Engineer: The target is a thioredoxin family protein from Nocardioides humi.

Target sequence: MSRGVRSATDRDFADLVLGAATPVLVCFHRGAPAADELDVLARDLPWLTCVRIDMDRWPRTAASYRVTEAPTLVLFQRGAPVLTLAAGQQPTLVRRTVEALAPRP

Starting nanobody, numbered sequentially along the chain: QVQLQESGGGLVQAGGSLRLSCAASGSISSTDVMTWYRQAPGKQREWVATMFSDGEIYYASSVEGRFTLSRDNAKNTVYLQMNSLKPEDTAVYYCNLYKDGKNYWGQGTQVTVSS

Computed backbone of the complex, before any changes:
């Protein structure tokens, strides 16, 4: 049940993230996404749904969750944001933190 | 600190209606996100509807057209109007408020729809 990284808009964010049965890691980005790291996480952690959203193009969602910087990662569980990781975090710290909060089922 | 109190649940026949309320202890501002979830016994929690900070509202496909989310800012209360209820709508309904970077949950209200 693995999925690649999905691109969301303000219109479909609720269905893709809030309606998801599994934990969702969302990358808020500007311009060209820094999704290479997100692609690796999506491949390696198949129980985790990974989503990106361009916050310049789709600003309502970022505003609703008070995301002001890009890139920002937000982990959602059961529809609630449970962790925010700002830009510049090391990839291994990000992975360990996500695995701790969203472990394999 | 925000406290949420859900109300309006109960027993209703299929085809009937109920209105759930989620009252907040403080002001609900334009930057807040209000969400309803439901959980039936033995099942995973299911997203129902969300009002985003700009007032846009989204519904799960299973309830779209039957449920309506609304807000009364004067009462700091969000409502879920549930029409054309079906037995599969039977669940405990929970509201969630995302405010100032924090999540607040109510204790839930039981909705039971008899056939």
């Amino acid at each position: 049940m693995s999925r690649g990284v999905r691109s969301a808009t303000d219109r479909d964010f609720a269905d893709l993230v809030l309606g998801a049965a599994t934990p969702v890691l969302v990358c808020f980005h500007r311009g060209a996404p820094a999704a290479d790291e997100l692609d690796v996480l999506a491949r390696d952690l198949p129980w985790l749904t990974c989503v990106r959203i361009d916050m310049d193009r789709w600003p309502r969602t970022a505003a609703s969750y008070r995301v002001t910087e890009a890139p920002t990662l937000v982990l959602f569980q059961r529809g609630a944001p449970v962790l925010t990781l700002a830009a510049g975090q090391q990839p291994t710290l990000v992975r360990r933190t996500v695995e701790a909060l969203a472990p394999r089922p | 600190q925000v406290q949420l109190q859900e109300s309006g649940g109960g027993l209703v026949q299929a085809g009937g209606s109920l209105r759930l309320s989620c009252a907040a202890s403080g002001s609900i501002s334009s930057t807040d996100v209000m969400t309803w979830y439901r959980q039936a016994p033995g099942k995973q929690r299911e997203w129902v509807a969300t009002m985003f900070s700009d007032g846009e509202i989204y519904y799960a496909s299973s309830v779209e057209g039957r449920f309506t989310l609304s807000r009364d800012n004067a009462k700091n209360t969000v409502y879920l109007q549930m029409n054309s209820l079906k037995p599969e709508d039977t669940a405990v309904y929970y509201c969630n408020l995302y405010k100032d970077g924090k999540n607040y949950w109510g204790q839930g209200t039981q909705v039971t729809v008899s056939s």

Analyst: Every structure here is computed, and every verdict on binding is a prediction from a modelled interface rather than a measurement.

Engineer: The starting nanobody is our first reference. Its V33, in CDR1, rests against target S64. Is V33->P predicted to sacrifice binding strength?

Analyst: Yes, predicted strength drops. The variant has no reliable bound pose. Proline restricts the backbone and removes an amide hydrogen, so it may distort the end of CDR1.

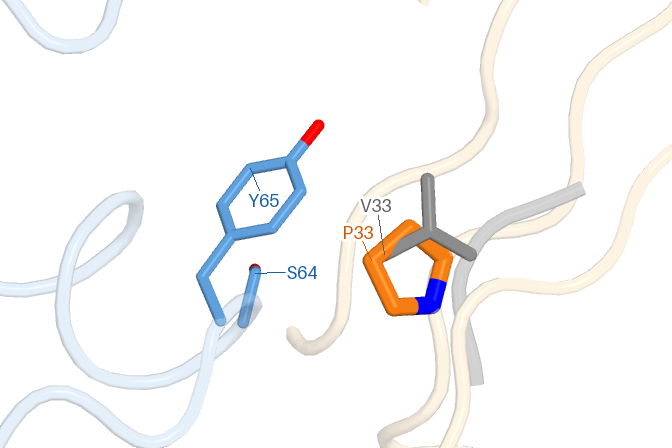
V33->P near target S64 and Y65, with the old side chain gray, the new one orange and target residues blue. Each close-up shows one of several predicted models, with close polar atoms joined by dashes; some don't hold up in repeat predictions, and the text doesn't count them.

Engineer: In CDR3, N103 hydrogen bonds to the backbone of target P81. Does predicted binding get worse or better with N103->L?

Analyst: Worse, most likely. No convincing complex emerges. Leucine is similar in size, but its side chain cannot hydrogen bond, which may explain the loss.

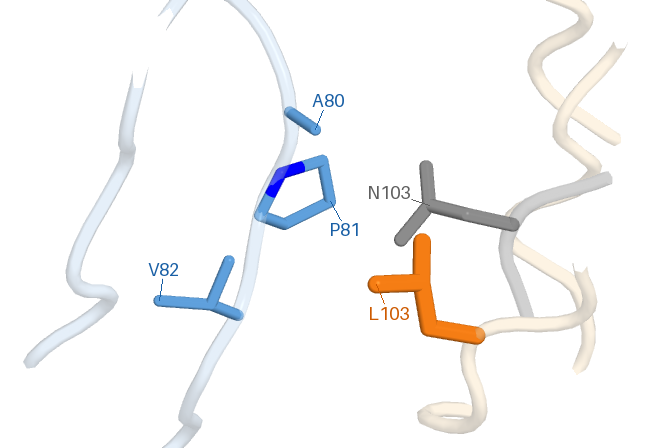
N103->L beside target A80, P81 and V82.

Engineer: F52 in CDR2 lies against target F13, A14, L18, R60 and Y65. Is complex formation favoured or disfavoured by F52->G?

Analyst: Disfavoured, by prediction, and the binder's placement becomes uncertain. Removing the ring probably leaves this largely hydrophobic patch uncovered.

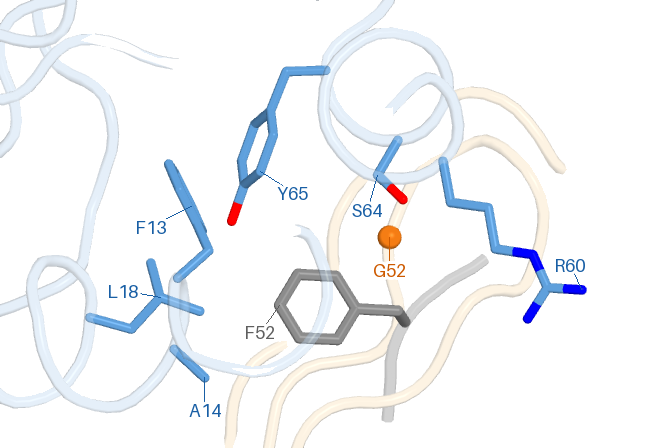
F52->G among target F13, A14, L18, R60 and Y65.

Engineer: T50, also in CDR2, touches target L18. What would you expect T50->N to do to binding strength, if anything?

Analyst: I expect it to weaken binding. There is no dependable pose to inspect, but a more polar amide plausibly suits the target's leucine less well than threonine with its methyl group.

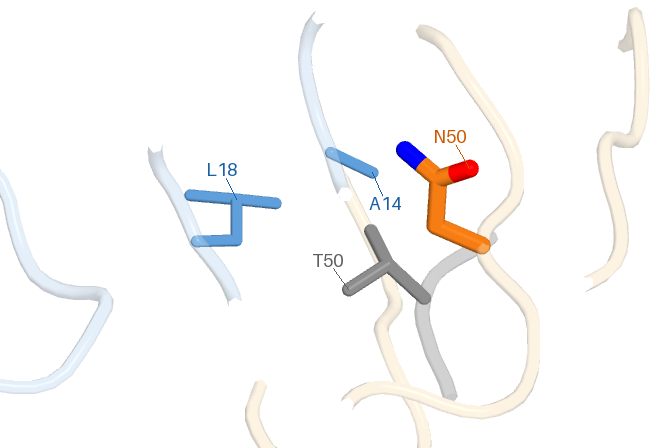
T50->N near target A14 and L18.

Engineer: Back to binder N103 and its bond to the target's P81 backbone. Does N103->M compromise binding relative to the reference?

Analyst: Yes, predicted binding suffers, with no settled pose. Methionine, like leucine, lacks the amide, suggesting that this polar contact matters. The starting design remains the reference.

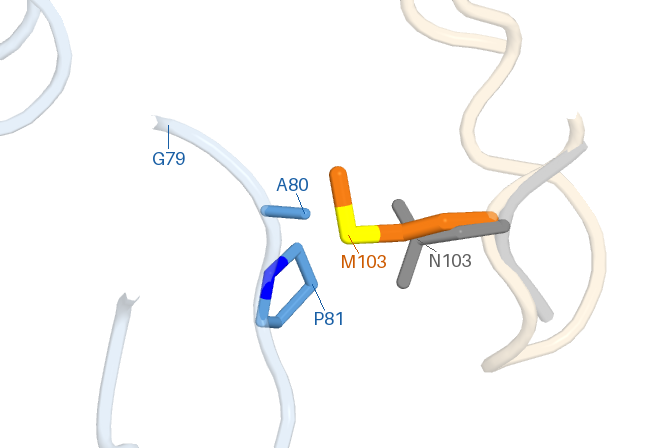
N103->M, laid onto the earlier design's pose, near target G79, A80 and P81.

Engineer: T31 in CDR1 hydrogen bonds to target R66 through both backbone and side chain, while E56 in CDR2 only grazes target R60. Does T31->N + E56->R sacrifice binding strength?

Analyst: No, predicted strength improves, and both swaps enter the reference. Binder N31 only brushes target S64 and R66. Binder R56 hydrogen bonds to the target's D10 backbone and lies along R60 despite their like charges. Elsewhere, binder F52 loses contact with target A14, and binder Y58 loses its bond to R60. Arginine's reach may outweigh those losses, but this variant cannot separate the two swaps.

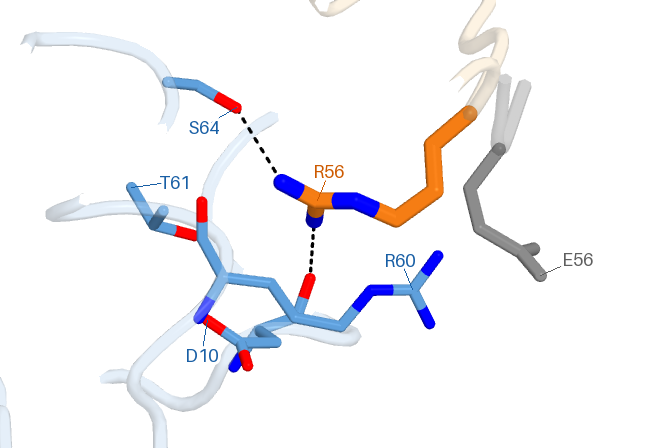
E56->R with target D10, R60, T61 and S64.

Engineer: In this reference, S53 in CDR2 makes only faint contact with target S64. Does binding get worse or better with S53->D?

Analyst: Better, according to the prediction, so D53 is carried forward. It presses against S64 and hydrogen bonds to it. The carboxylate extends farther than serine's hydroxyl and probably makes a better acceptor here.

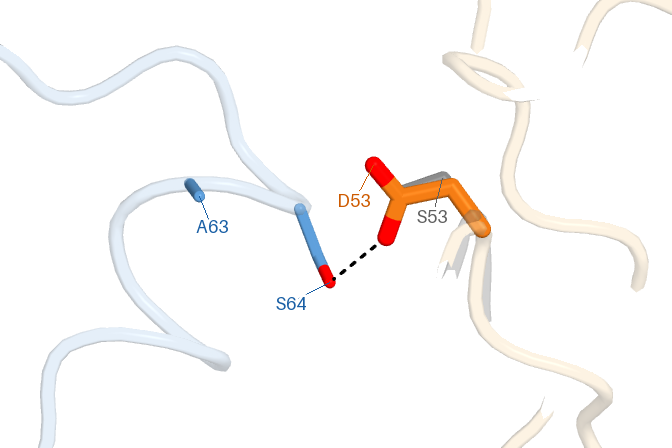
S53->D beside target A63 and S64.

Engineer: Binder R56 bonds to the target's D10 backbone and leans on R60. Is complex formation favoured or disfavoured by R56->H?

Analyst: Strongly disfavoured in the prediction. H56 touches R60 and hydrogen bonds to it, but the D10 bond is gone. Histidine seems too short to span that distance.

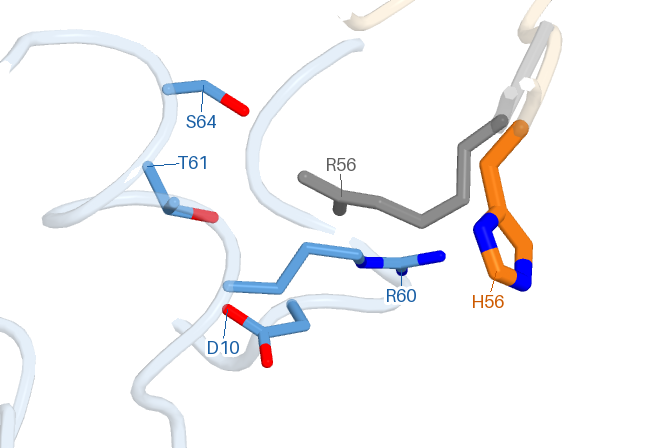
R56->H with target D10, R60, T61 and S64.

Engineer: G101 in CDR3 has no lasting contact with the target. What, if anything, would you expect G101->L to do to binding strength?

Analyst: I expect it to strengthen binding, and L101 joins the reference. It settles against target R66, while binder R56 gains a hydrogen bond to target T61. Leucine probably covers the nonpolar stem of R66, which glycine has no side chain to reach.

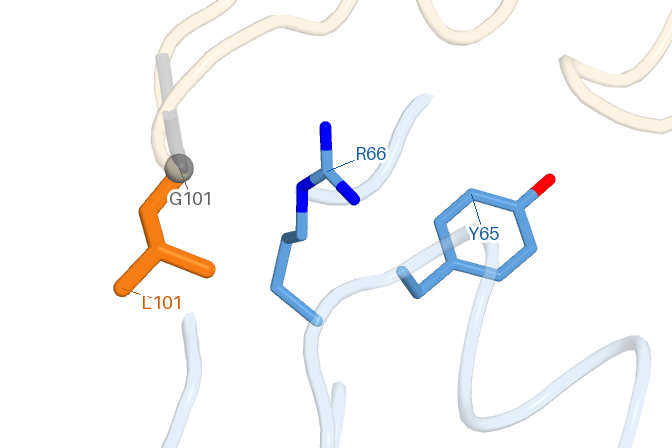
G101->L near target Y65 and R66.

Engineer: Binder N31 now makes no consistent contact, while R56 engages target D10, R60 and T61. Does N31->S + R56->E compromise binding relative to the reference?

Analyst: Yes, predicted binding is far worse. Binder S31 hydrogen bonds to target R66, and E56 forms a salt bridge with target R60 but drops the D10 and T61 bonds. Binder F52 trades target S64 for A14 and R60, and binder D54 also rests on R60. Losing arginine's bonds is a plausible cause, as with histidine, though neither swap is isolated.

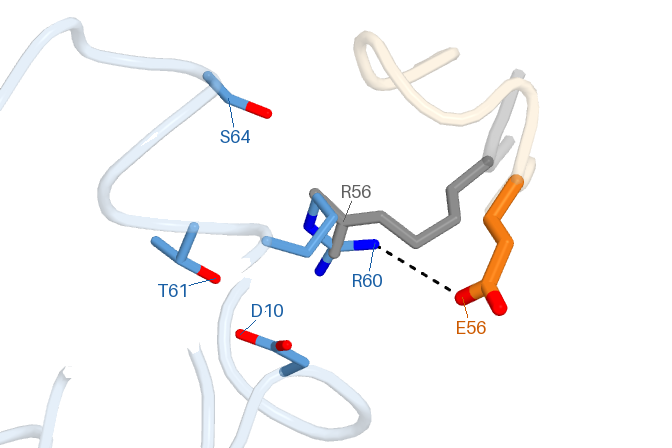
R56->E with target D10, R60, T61 and S64.

Engineer: Binder F52 currently sits against target S64 and Y65. Does F52->Y sacrifice binding strength?

Analyst: No, modelled strength improves, making this the new reference. Y52 keeps both contacts and adds a hydrogen bond to Y65. The binder's framework R45 also gains a bond to the backbone of target R78. Tyrosine likely helps by adding a polar contact without giving up the ring.

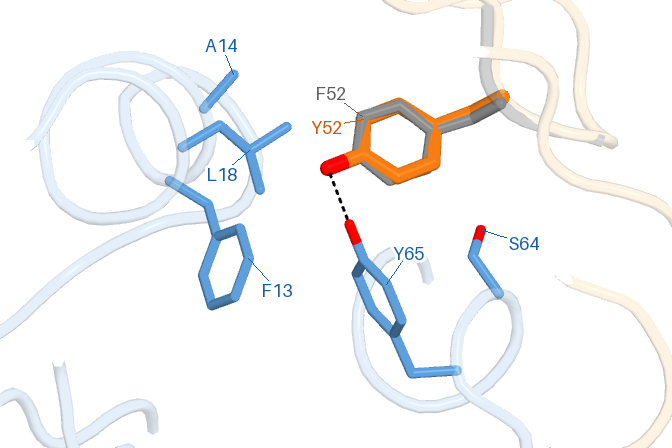
F52->Y among target F13, A14, L18, S64 and Y65.

Engineer: Here binder N31 uses its backbone to hydrogen bond to target R66. Does predicted binding get worse or better with N31->Y?

Analyst: Most likely neither, so N31 stays. Y31 finds no stable contact. Binder V33 picks up target Y65, while binder R56 loses a bond it makes to target S64 in the reference. These shifts may cancel, and the side chain at 31 appears to contribute little.

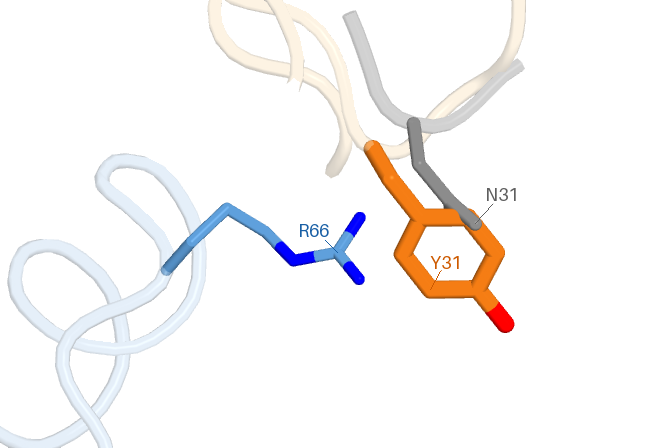
N31->Y near target R66.

Engineer: Binder T50 now just skims target L18. Is complex formation favoured or disfavoured by T50->L?

Analyst: It is predicted to be heavily disfavoured, and no trustworthy pose appears. Leucine could suit L18 chemically, but both it and asparagine are larger than threonine and branch farther from the backbone. Shape may therefore matter more here than polarity.

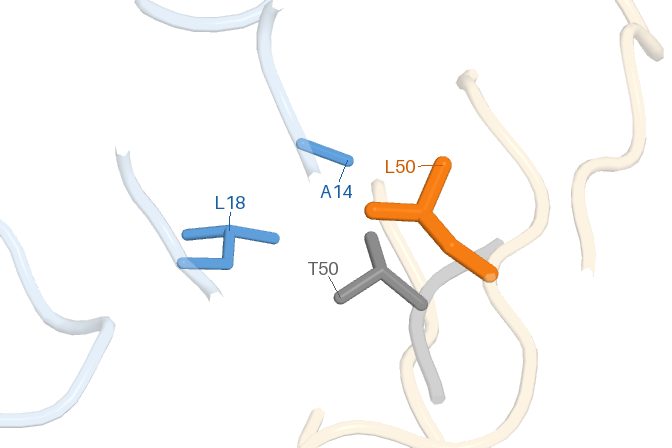
T50->L near target A14 and L18.

Engineer: Binder D53 touches and hydrogen bonds to target S64, and now also forms a salt bridge with R66. Binder N103 still bonds to the target's P81 backbone. What would you expect D53->S + N103->L to do to binding strength?

Analyst: I expect much weaker binding. S53 keeps a hydrogen bond to S64 but loses the packing and the salt bridge. L103 lies against target A80 and P81 without the backbone bond, and binder R56 loses its bond to S64. Both swaps probably contribute, since serine at 53 and leucine at 103 each fare worse in the earlier single comparisons.

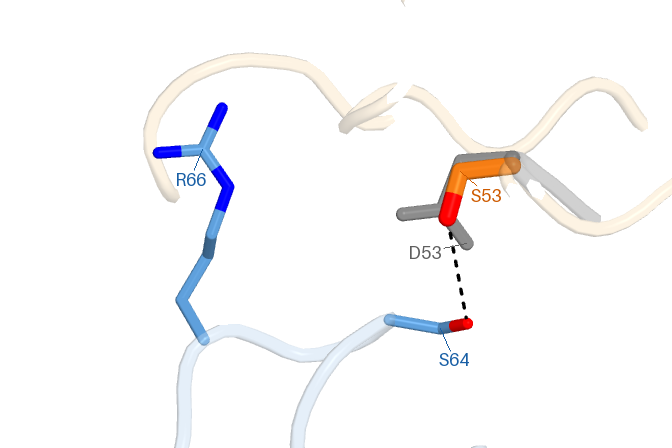
D53->S beside target S64 and R66.

Engineer: Binder Y52 covers target S64 and Y65 and hydrogen bonds to the latter. Does Y52->D compromise binding relative to the reference?

Analyst: Yes, severely in the prediction, leaving no well-defined complex. Aspartate removes the ring and puts a charge beside a hydrophobic patch. Together with the glycine result, this suggests the position needs aromatic bulk.

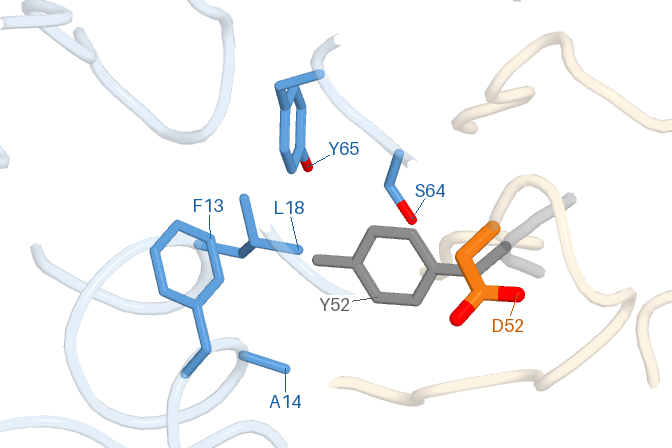
Y52->D among target F13, A14, L18, S64 and Y65.

Engineer: Binder R56 runs alongside target R60 and hydrogen bonds to T61, S64 and the D10 backbone. Does R56->T sacrifice binding strength?

Analyst: Yes, a great deal of predicted strength is lost. T56 hardly reaches R60 and makes none of those bonds, although binder D54 gains packing against R60. Threonine is polar but apparently too short.

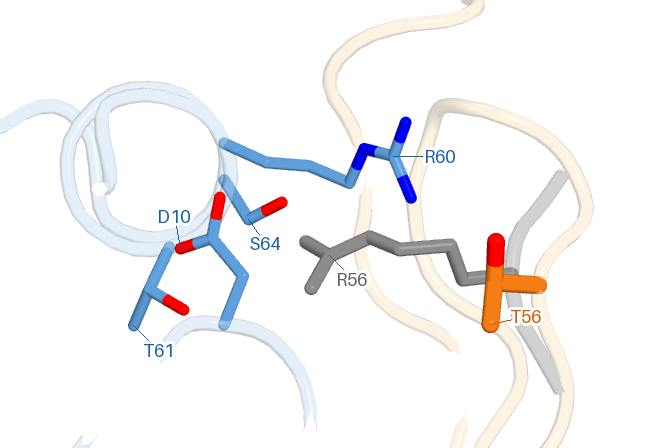
R56->T with target D10, R60, T61 and S64.

Engineer: Starting from those same contacts with target D10, R60, T61 and S64, does predicted binding get worse or better with R56->D?

Analyst: Worse, most likely. D56 forms a salt bridge with R60 but loses arginine's hydrogen bonds, and binder D53 lets go of S64. Binder N31 gains contact with target A63, and binder Y52 and D54 pack against R60. Pairing charges seems worth less than arginine's network. The contacts do not clearly explain why the loss is smaller than with histidine or threonine.

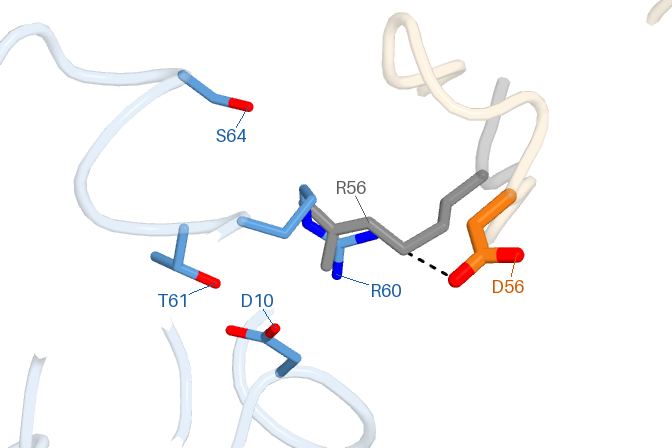
R56->D with target D10, R60, T61 and S64.

Engineer: Which design is best overall?

Analyst: The one carrying T31->N + F52->Y + S53->D + E56->R + G101->L. It is predicted to bind far better than the start, and its interface is modelled with confidence.

Final sequence: QVQLQESGGGLVQAGGSLRLSCAASGSISSNDVMTWYRQAPGKQREWVATMYDDGRIYYASSVEGRFTLSRDNAKNTVYLQMNSLKPEDTAVYYCNLYKDLKNYWGQGTQVTVSS

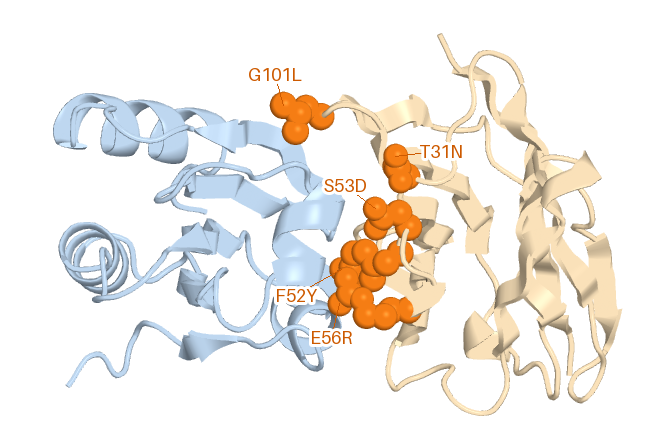
The whole final complex, with the target pale blue, the binder pale orange and side chains that differ from the start as orange spheres.

Engineer: What does this target want from a binder?

Analyst: The predictions favour a CDR2 fitted closely to the target stretch from R60 to R66. That means tyrosine at binder position 52, to pack and hydrogen bond with target Y65, and aspartate at 53 for target S64 and R66. Position 56 does best with arginine, whose long side chain reaches target T61, S64 and the D10 backbone. In CDR3, they favour leucine at 101 against target R66 and asparagine at 103 for the target's P81 backbone.

Other modelled contacts support these, though no swap tests them. Binder D54 pairs with target R60, Y58 meets target D10, R11 and A14, and Y98 lies against target Y65 and P81. In the framework, W47 covers target A14, L18 and G19, while Y37, Q44, R45 and W105 line the target segment from Q77 to A80.

The predictions argue against proline at binder position 33, larger replacements for T50, removing the ring at 52 and nonpolar side chains at 103, while position 31 looks more tolerant. They also disfavour shorter residues at 56, even an acidic one that forms a salt bridge with target R60.